# Redesigning a minibinder for S-adenosylmethionine decarboxylase

The target is S-adenosylmethionine decarboxylase from Syntrophoarchaeum.

Target sequence: MVEVLKLGDVDAAFTEGGAWGLSTSIDLHGCDPQLIRDPEMIKRYIDELCDLIDMKPFGEMEIVYFGEKNDNGGYSVVQFIETSLISAHFVDRTNNGYIDVFSCKPYDPELVAKFSKEFFRADDMRVHTLIRG

Starting minibinder: GGSEEEEEATLRQFQSEIQALQQEANATKDPDVAMFILQDLMEILRAIAQFPPDASKSTRRKLEKLHDALMAMIQDVAAQRAAAAADDDDDDDS

Backbone model:
Amino acid sequence: MVEVLKLGDVDAAFTEGGAWGLSTSIDLHGCDPQLIRDPEMIKRYIDELCDLIDMKPFGEMEIVYFGEKNDNGGYSVVQFIETSLISAHFVDRTNNGYIDVFSCKPYDPELVAKFSKEFFRADDMRVHTLIRG
Amino acid sequence: GGSEEEEEATLRQFQSEIQALQQEANATKDPDVAMFILQDLMEILRAIAQFPPDASKSTRRKLEKLHDALMAMIQDVAAQRAAAAADDDDDDDS
């Protein structure tokens, strides 16, 4: 099941519903292989995403390549934000990307998902939003 | 590369370290301690990424499962850390 909450519903959950966090999981399919295999482009994606949702990176970004290049391998990234986390991993063989955005501050999950799909030029995506609280 | 026995011993060591960090995360509500746990988890993530590329097919599949478990655990501990910070913010008029 795919569920993407609108910003108004997110705001209501935080202000009226007692929510303390929001998680958005984005499964990208058919990403541009030149983008997901370039650690500088992944870094740029994270920086632009943080700007998009007005969240400040905390500490250094960790980018590692895991697995066999041009096969089952791919980059994984972790970027902490003051009360938040952005993480992702990409798979060379499938050109899939699996992005998770968690924050204790409300953000627009539809905006995040559309930006992510556009950035990596993915064919389609599956998105799931989870309210914490 | 090492032998499959050496690969298996290294995998068990990673699993043991992750389990110990999980127990520590379950025992604390201090966000500073959670941050140290997150740093240790990221070091293990880096270590599995540097595992010899000529490892057996069986070992590579187990490393994939460890990678996925580590990423999920990093997310869970980060949320646990954030929950502690959110308790402090509940008293504000924001």
């Amino acid at each position: 099941m795919v569920e993407v909450l609108k910003l108004g519903d997110v705001d209501a959950a935080f202000t009226e519903g007692g929510a303390w966090g929001l998680s958005t999981s984005i499964d990208l399919h058919g990403c541009d292989p030149q983008l997901i295999r370039d650690p500088e482009m992944i870094k740029r994606y994270i920086d632009e995403l943080c700007d998009l949702i007005d969240m400040k990176p905390f500490g250094e970004m960790e980018i590692v390549y895991f697995g066999e290049k041009n096969d089952n391998g791919g980059y994984s990234v972790v970027q902490f934000i003051e009360t938040s986390l952005i993480s992702a991993h990409f798979v060379d063989r499938t050109n899939n990307g699996y992005i998770d955005v968690f924050s204790c501050k409300p953000y627009d999950p539809e905006l995040v998902a559309k930006f992510s799909k556009e950035f990596f030029r993915a064919d389609d995506m599956r998105v799931h939003t989870l309210i914490r609280g | 590369g090492g032998s499959e026995e050496e690969e298996e011993a290294t995998l068990r060591q990673f699993q043991s370290e992750i389990q110990a960090l999980q127990q520590e995360a379950n025992a604390t509500k201090d966000p500073d301690v959670a941050m140290f746990i997150l740093q240790d988890l990221m070091e293990i993530l880096r270590a599995i990424a540097q595992f010899p590329p000529d490892a057996s097919k069986s070992t590579r599949r187990k490393l994939e499962k460890l990678h996925d478990a580590l990423m999920a655990m990093i997310q869970d501990v980060a949320a646990q850390r954030a929950a502690a910070a959110a308790d402090d913010d509940d008293d504000d008029d924001s």

All structures and binding effects here are model predictions, and experiments might show something different.

## The F66 loop and the neighboring sheet

Round 1 tries P52F in the binder's second helix, where the proline makes no lasting contact with the target. By the model, the mutant is more likely to bind, and it becomes the working design. The new ring lies against the target's F66, at the end of a strand, and against G67 and E68 in the loop that follows. Glycine leaves its backbone exposed, so a flat aromatic side chain probably finds surface here that proline cannot reach.

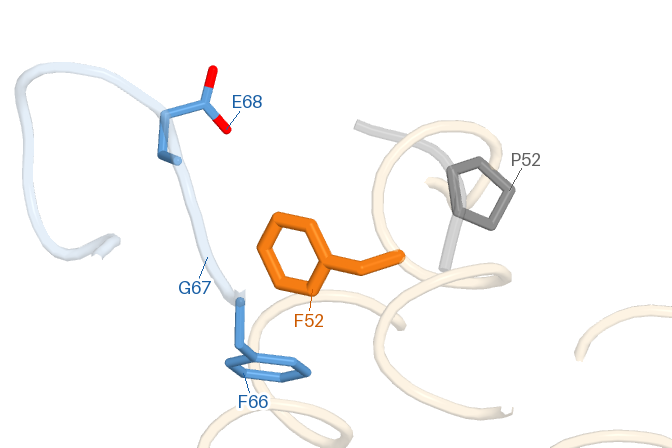
P52F beside target residues F66, G67 and E68, with the old side chain in gray, the new one in orange and the target's residues in blue. Dashes in these pictures mark polar contacts in a single prediction; the text goes by what most predictions agree on, which may be fewer bonds.

Round 2 makes M71Q in the third helix, replacing a methionine that rests on the target's strand residues S76 and V78. Binding becomes far less likely in the model, and the methionine stays. Glutamine only grazes S76, and the binder's H67 loses both its hydrogen bond to target S76 and its contact with H89. A polar amide seems a poor substitute for a flexible, greasy side chain on this part of the sheet.

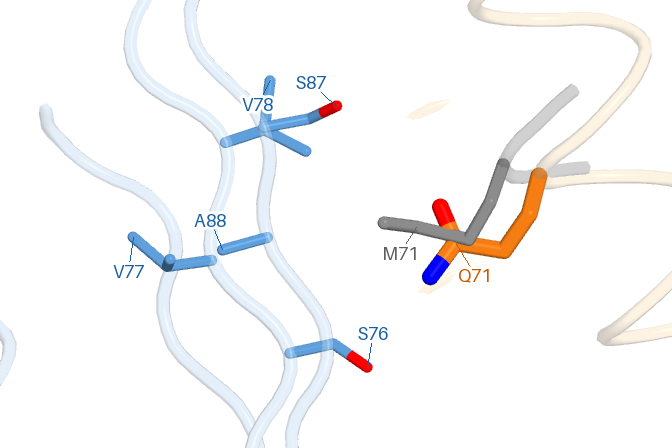
M71Q with the target's S76, V77, V78, S87 and A88.

Round 3 pairs two third-helix mutations, E64Y/I74L. The glutamate touches the target's F66 and hydrogen bonds to N72, while the isoleucine sits against target V78 and L85. The model rates the pair more likely to bind, so both enter the working design. Y64 spreads over the target's F66, G67 and N72 and hydrogen bonds to the backbone of E68, whereas L74 only brushes the old isoleucine's partners. The contacts point toward the tyrosine as the source of the gain, though neither mutation is tested alone.

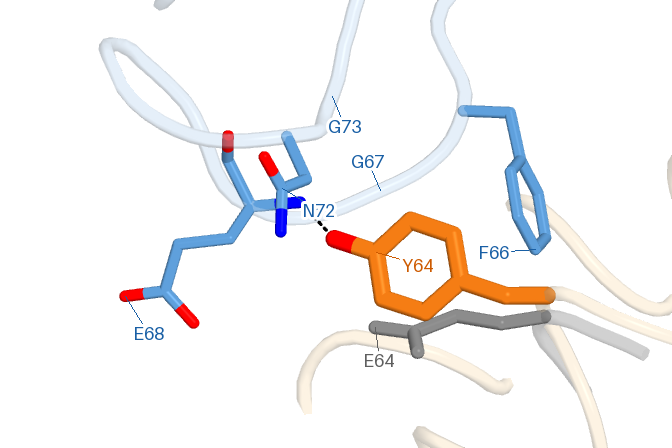
E64Y next to target F66, G67, E68, N72 and G73.

## The middle and far end of the sheet

Round 4 brings L45F/A86G. The binder's L45, in the second helix, has no stable partner at this stage, and its A86, far along the third, just reaches the target's W20. This version is predicted less likely to bind and is set aside. F45 meets target V64 and S76, but the binder's M71 comes off S76, and G86 has no lasting contact. The ring may be competing with the methionine for space, or glycine may weaken the helix.

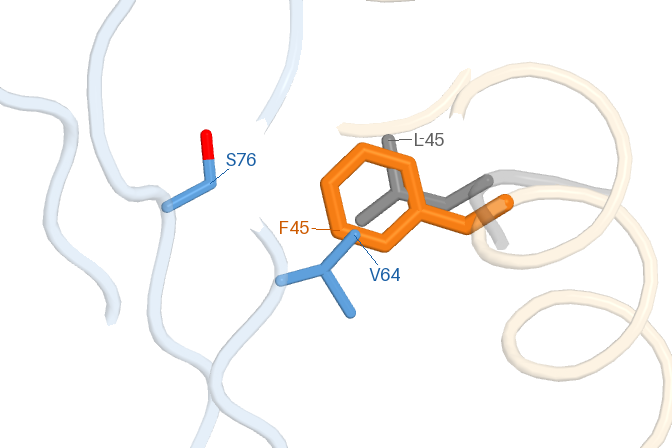
L45F with the target's V64 and S76.

Round 5 changes the same two lightly engaged residues with L45W/A86L. The model finds the result much less likely to bind, and neither mutation is kept. Tryptophan reaches across the target's E62, V64, S76, V77 and V78, and L86 finds C104. Meanwhile, the binder's H67 and M71 both lose hold of target S76, and H67 also leaves H89. As in round 4, a big ring at position 45 appears to gain its contacts by displacing established ones, though the partner mutation could contribute.

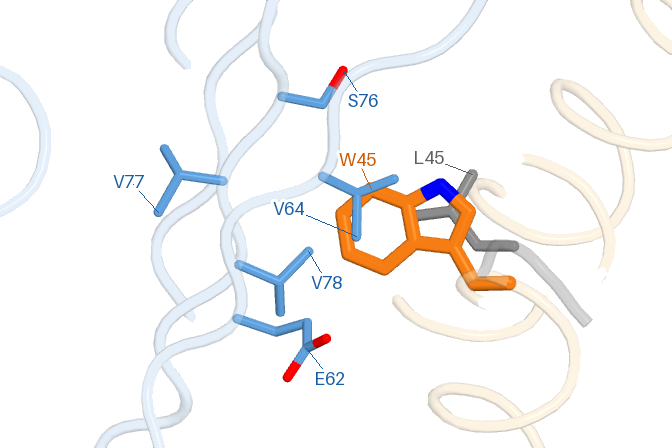
L45W with target residues E62, V64, S76, V77 and V78.

## The loop and the W20 patch

Round 6 applies F52H/Y64V to the two binder aromatics that cover the target's F66 and G67 and reach E68. Predicted binding is far less likely, so the working design keeps both. H52 still meets F66 and G67 but misses E68. The binder's new valine touches only F66, without the tyrosine's backbone hydrogen bond. Thinner coverage of the loop is a plausible cause, although this round cannot divide the loss between the two positions.

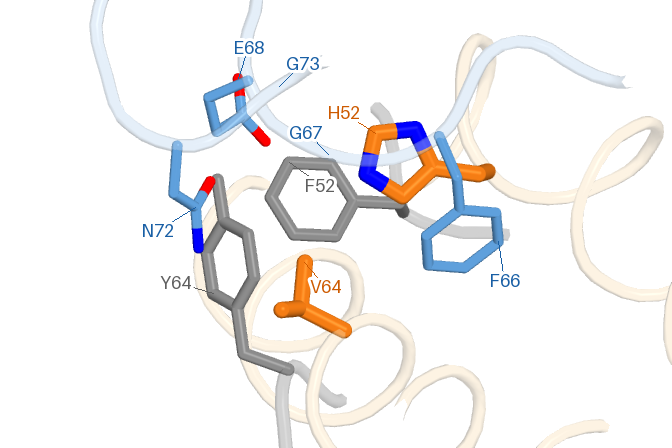
F52H/Y64V against the target's F66, G67, E68, N72 and G73.

Round 7 combines F52M/A79R, replacing the phenylalanine on the target's F66–E68 stretch and a third-helix alanine that touches target F102. Here the model's chance of binding falls sharply, and the pair is dropped. Methionine, like histidine, keeps F66 and G67 but loses E68. R79 reaches the target's W20, F102 and R132, bringing two positive charges close together. Charge repulsion, the missing ring or both could be responsible.

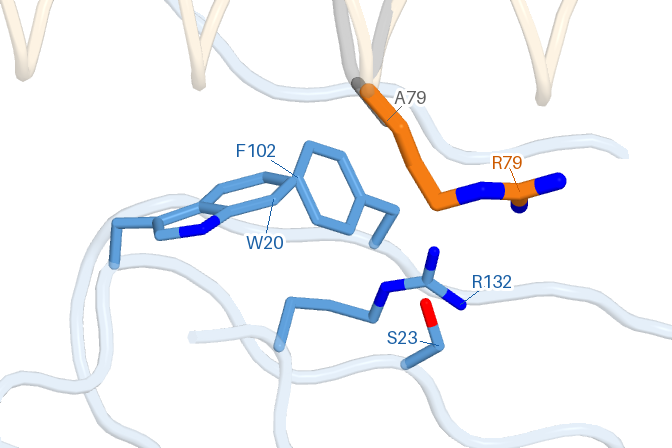
A79R among target W20, S23, F102 and R132.

Round 8 tests A79E/A83Q, at binder alanines that lie against the target's F102 and W20, respectively. By the model, binding is about as likely as before, and the alanines remain. E79 forms a salt bridge with target R132 and touches W20 and F102, while Q83 stays on W20. The charges now complement each other, but an exposed salt bridge may only just repay the cost of pulling its partners away from water.

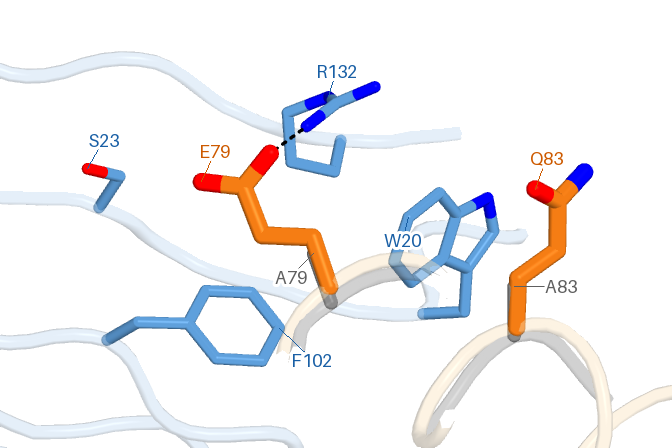
A79E/A83Q near the target's W20, S23, F102 and R132.

Round 9 uses A78I/A79E, where the old alanines contact target L85 and F102 in turn. The predicted likelihood of binding hardly moves, and the working design is unchanged. I78 extends over the target's T83, S84, L85 and F102, and E79 again pairs with R132. Elsewhere, the binder's M35 slips off target F58. This end of the interface seems to accept larger side chains without rewarding them.

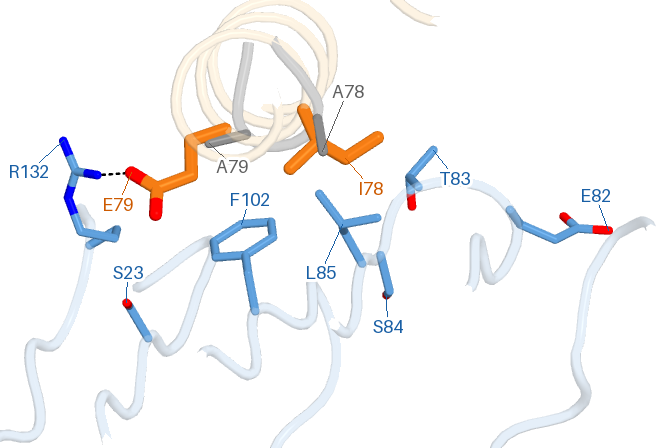
A78I/A79E with target S23, E82 through L85, F102 and R132.

Round 10 introduces R60I/A79L. The binder's R60, in the third helix, forms a salt bridge with the target's E68, and A79 rests on F102. The model judges this variant far less likely to bind, and it goes no further. I60 has no consistent contact, while L79 touches only the alanine's old partner. Losing the charge pair at the loop is the more evident explanation, but the leucine cannot be ruled out.

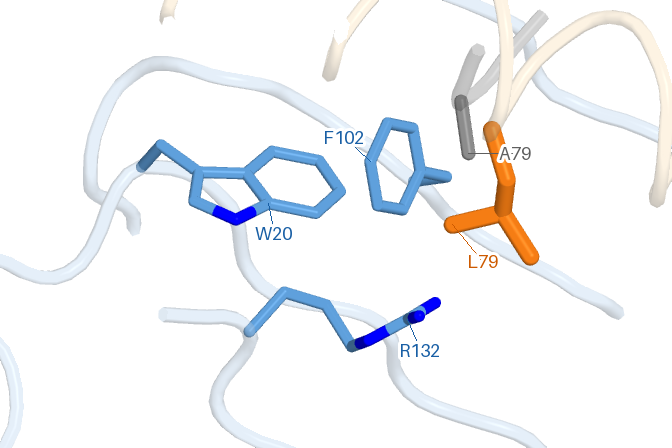
A79L beside the target's W20, F102 and R132.

## Around F66 and V78

Round 11 is the single mutation A49S, at a second-helix alanine touching the target's F66. The model sees about the same chance of binding, so alanine is retained. Serine contacts target V64 instead, and the binder's Q75 and R81 lose their hydrogen bonds to the target backbone. Either small side chain apparently fits here, and those two bonds seem dispensable.

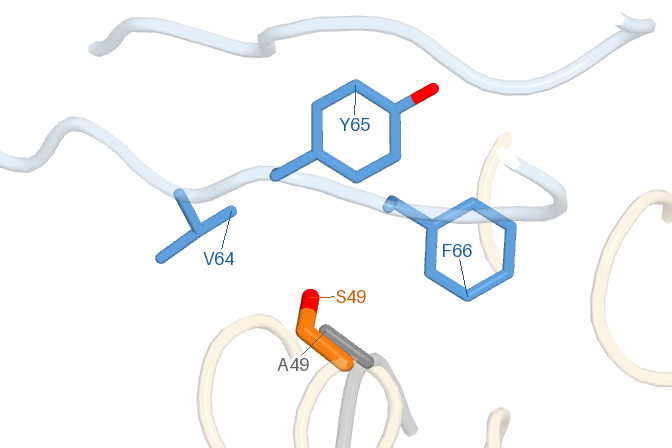
A49S with target V64, Y65 and F66.

Round 12 tries F52H by itself, exchanging the ring that lies along the target's F66, G67 and E68. The mutant comes out far less likely to bind in the model, and F52 stays. Histidine again misses E68, and the binder's Y64 loses its hydrogen bond to that residue's backbone. This mutation alone is therefore enough for a loss as severe as round 6's. The larger, more hydrophobic phenylalanine probably both covers the loop and helps seat the tyrosine.

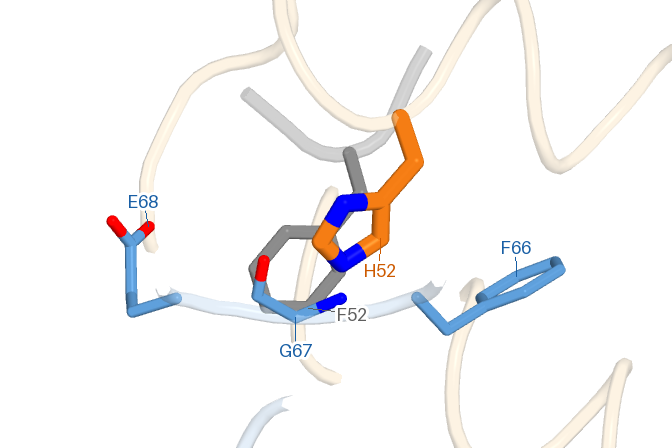
F52H alongside the target's F66, G67 and E68.

Round 13 makes Y64I/L74W. The tyrosine spans the target's F66, G67 and N72 and bonds to the E68 backbone, while the leucine sits lightly on target V78 and L85. According to the model, binding is much less likely, and both mutations are discarded. The model cannot place this binder reliably, so there are no new contacts to interpret. Isoleucine lacks the tyrosine's ring and hydroxyl, and tryptophan may be too bulky, but both explanations are guesses.

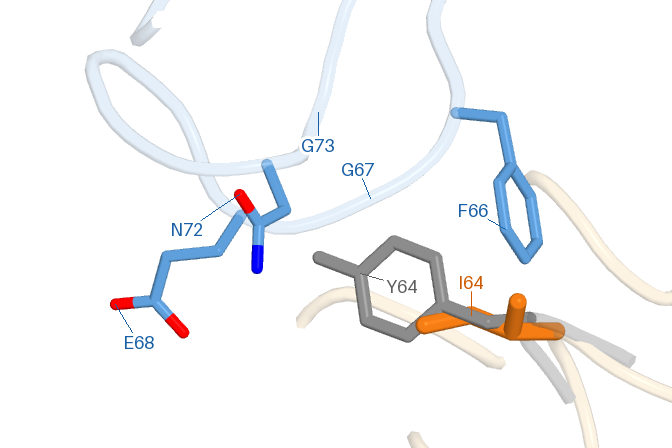
Y64I, laid onto the earlier design's pose, with target F66, G67, E68, N72 and G73.

## Along the strands from E62 to F102

Round 14 tries M42L/A79E. The second-helix methionine lies across the target's E62, V78 and F80, and the alanine touches F102. Binding is predicted to be roughly as likely as before, and the pair is not adopted. Leucine keeps the methionine's partners, suggesting that it fills the same space adequately. E79 once more bridges to target R132 with no overall gain.

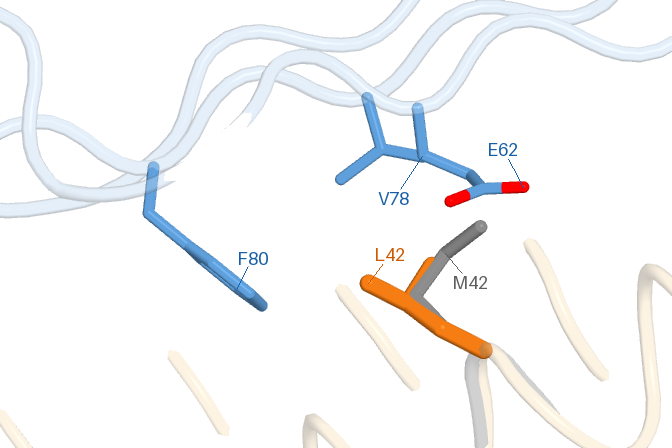
M42L over the target's E62, V78 and F80.

Round 15 makes M42E/I48M, changing that same methionine and a second-helix isoleucine that touches the target's F66. The model considers this variant more likely to bind, and it takes over as the working design. E42 keeps the methionine's partners, despite putting a negative charge near target E62. M48 stays on F66, and the binder's L74 settles onto target V78. The contacts do not really explain the gain. A flexible methionine may fit F66 better, but neither mutation is isolated.

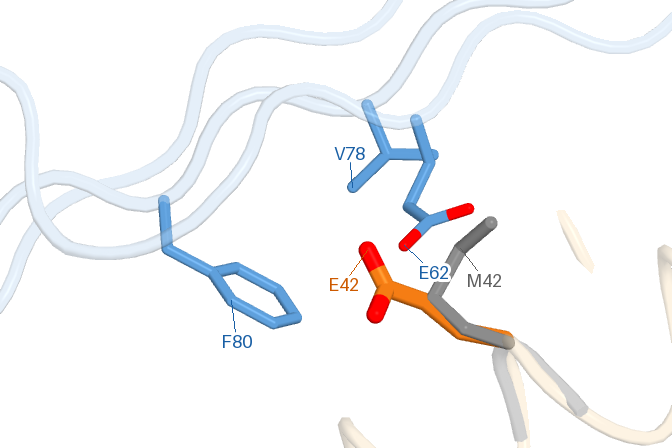
M42E with target residues E62, V78 and F80.

Round 16 follows with E42L/R81Y. The glutamate sits on the target's E62, V78 and F80, and the third-helix arginine hydrogen bonds to the backbone of target E82. The modelled chance of binding is essentially unchanged, so E42 and R81 stay. Leucine holds the same contacts without the like-charge pairing, and tyrosine finds no steady partner. Unless the two effects cancel, neither the charge at position 42 nor the arginine's bond matters much.

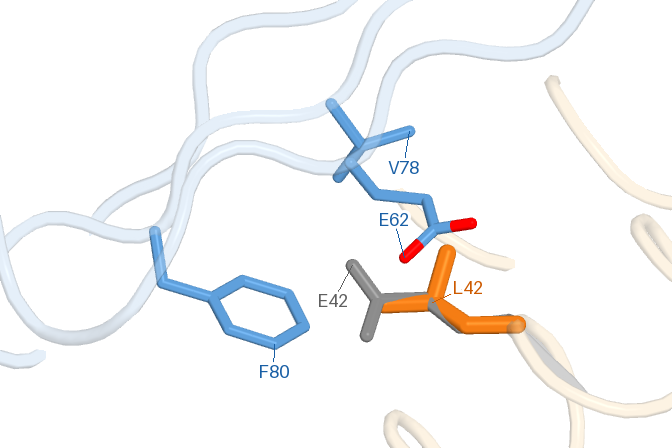
E42L next to target E62, V78 and F80.

Round 17 tests Q75A. This third-helix glutamine lies against the target's D100 and hydrogen bonds to its backbone and to S87. By the model, the mutant is less likely to bind, and glutamine is kept. Alanine only skims target L85, and the binder's E42 and L74 both come off target V78. Since the D100 backbone bond disappears at little cost in other rounds, the S87 bond and the glutamine's bulk probably matter more.

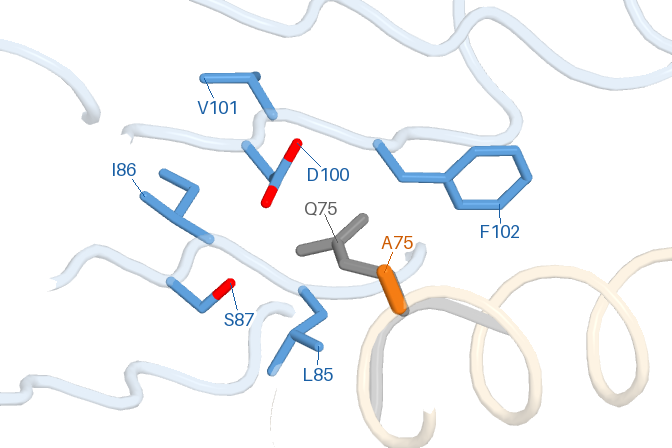
Q75A with the target's L85, I86, S87, D100, V101 and F102.

## What the target wants

The best design comes from round 15 and carries M42E/I48M/P52F/E64Y/I74L. The model places it confidently and rates it far more likely to bind than the starting minibinder.

Final sequence: GGSEEEEEATLRQFQSEIQALQQEANATKDPDVAMFILQDLEEILRAMAQFFPDASKSTRRKLYKLHDALMAMLQDVAAQRAAAAADDDDDDDS

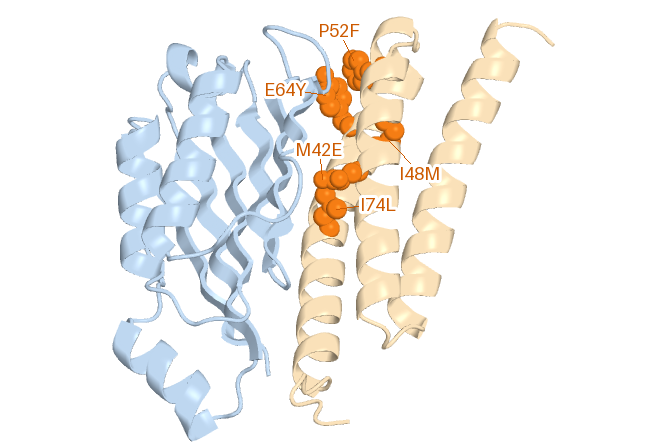
The whole final complex, with the target in pale blue, the binder in pale orange and the side chains that differ from the start as orange spheres.

Above all, the predictions favor aromatic cover for the target's F66 and the loop beyond it. Phenylalanine at binder position 52 has the clearest support, and histidine is a poor replacement. Paired mutations also point to tyrosine at 64 and to arginine at 60, both reaching target E68, with methionine at 48 a possible help against F66.

On the sheet, the predictions favor a flexible hydrophobic residue at binder position 71, where methionine appears to support H67 against target S76, and glutamine at 75 to hydrogen bond with target S87. The binder's M35 and L38 cover target F80, though neither is varied here. Position 42 accepts methionine, leucine or glutamate, and 49 takes alanine or serine. Extra contacts from 78, 79 and 83, including the salt bridge to target R132, bring no predicted gain.

The predictions argue against polar glutamine at binder position 71, trimming 75 to alanine, and shrinking the aromatics on the loop. Less certainly, since they come from paired mutations, they disfavor large rings at 45 or 74 and a positive charge facing target R132.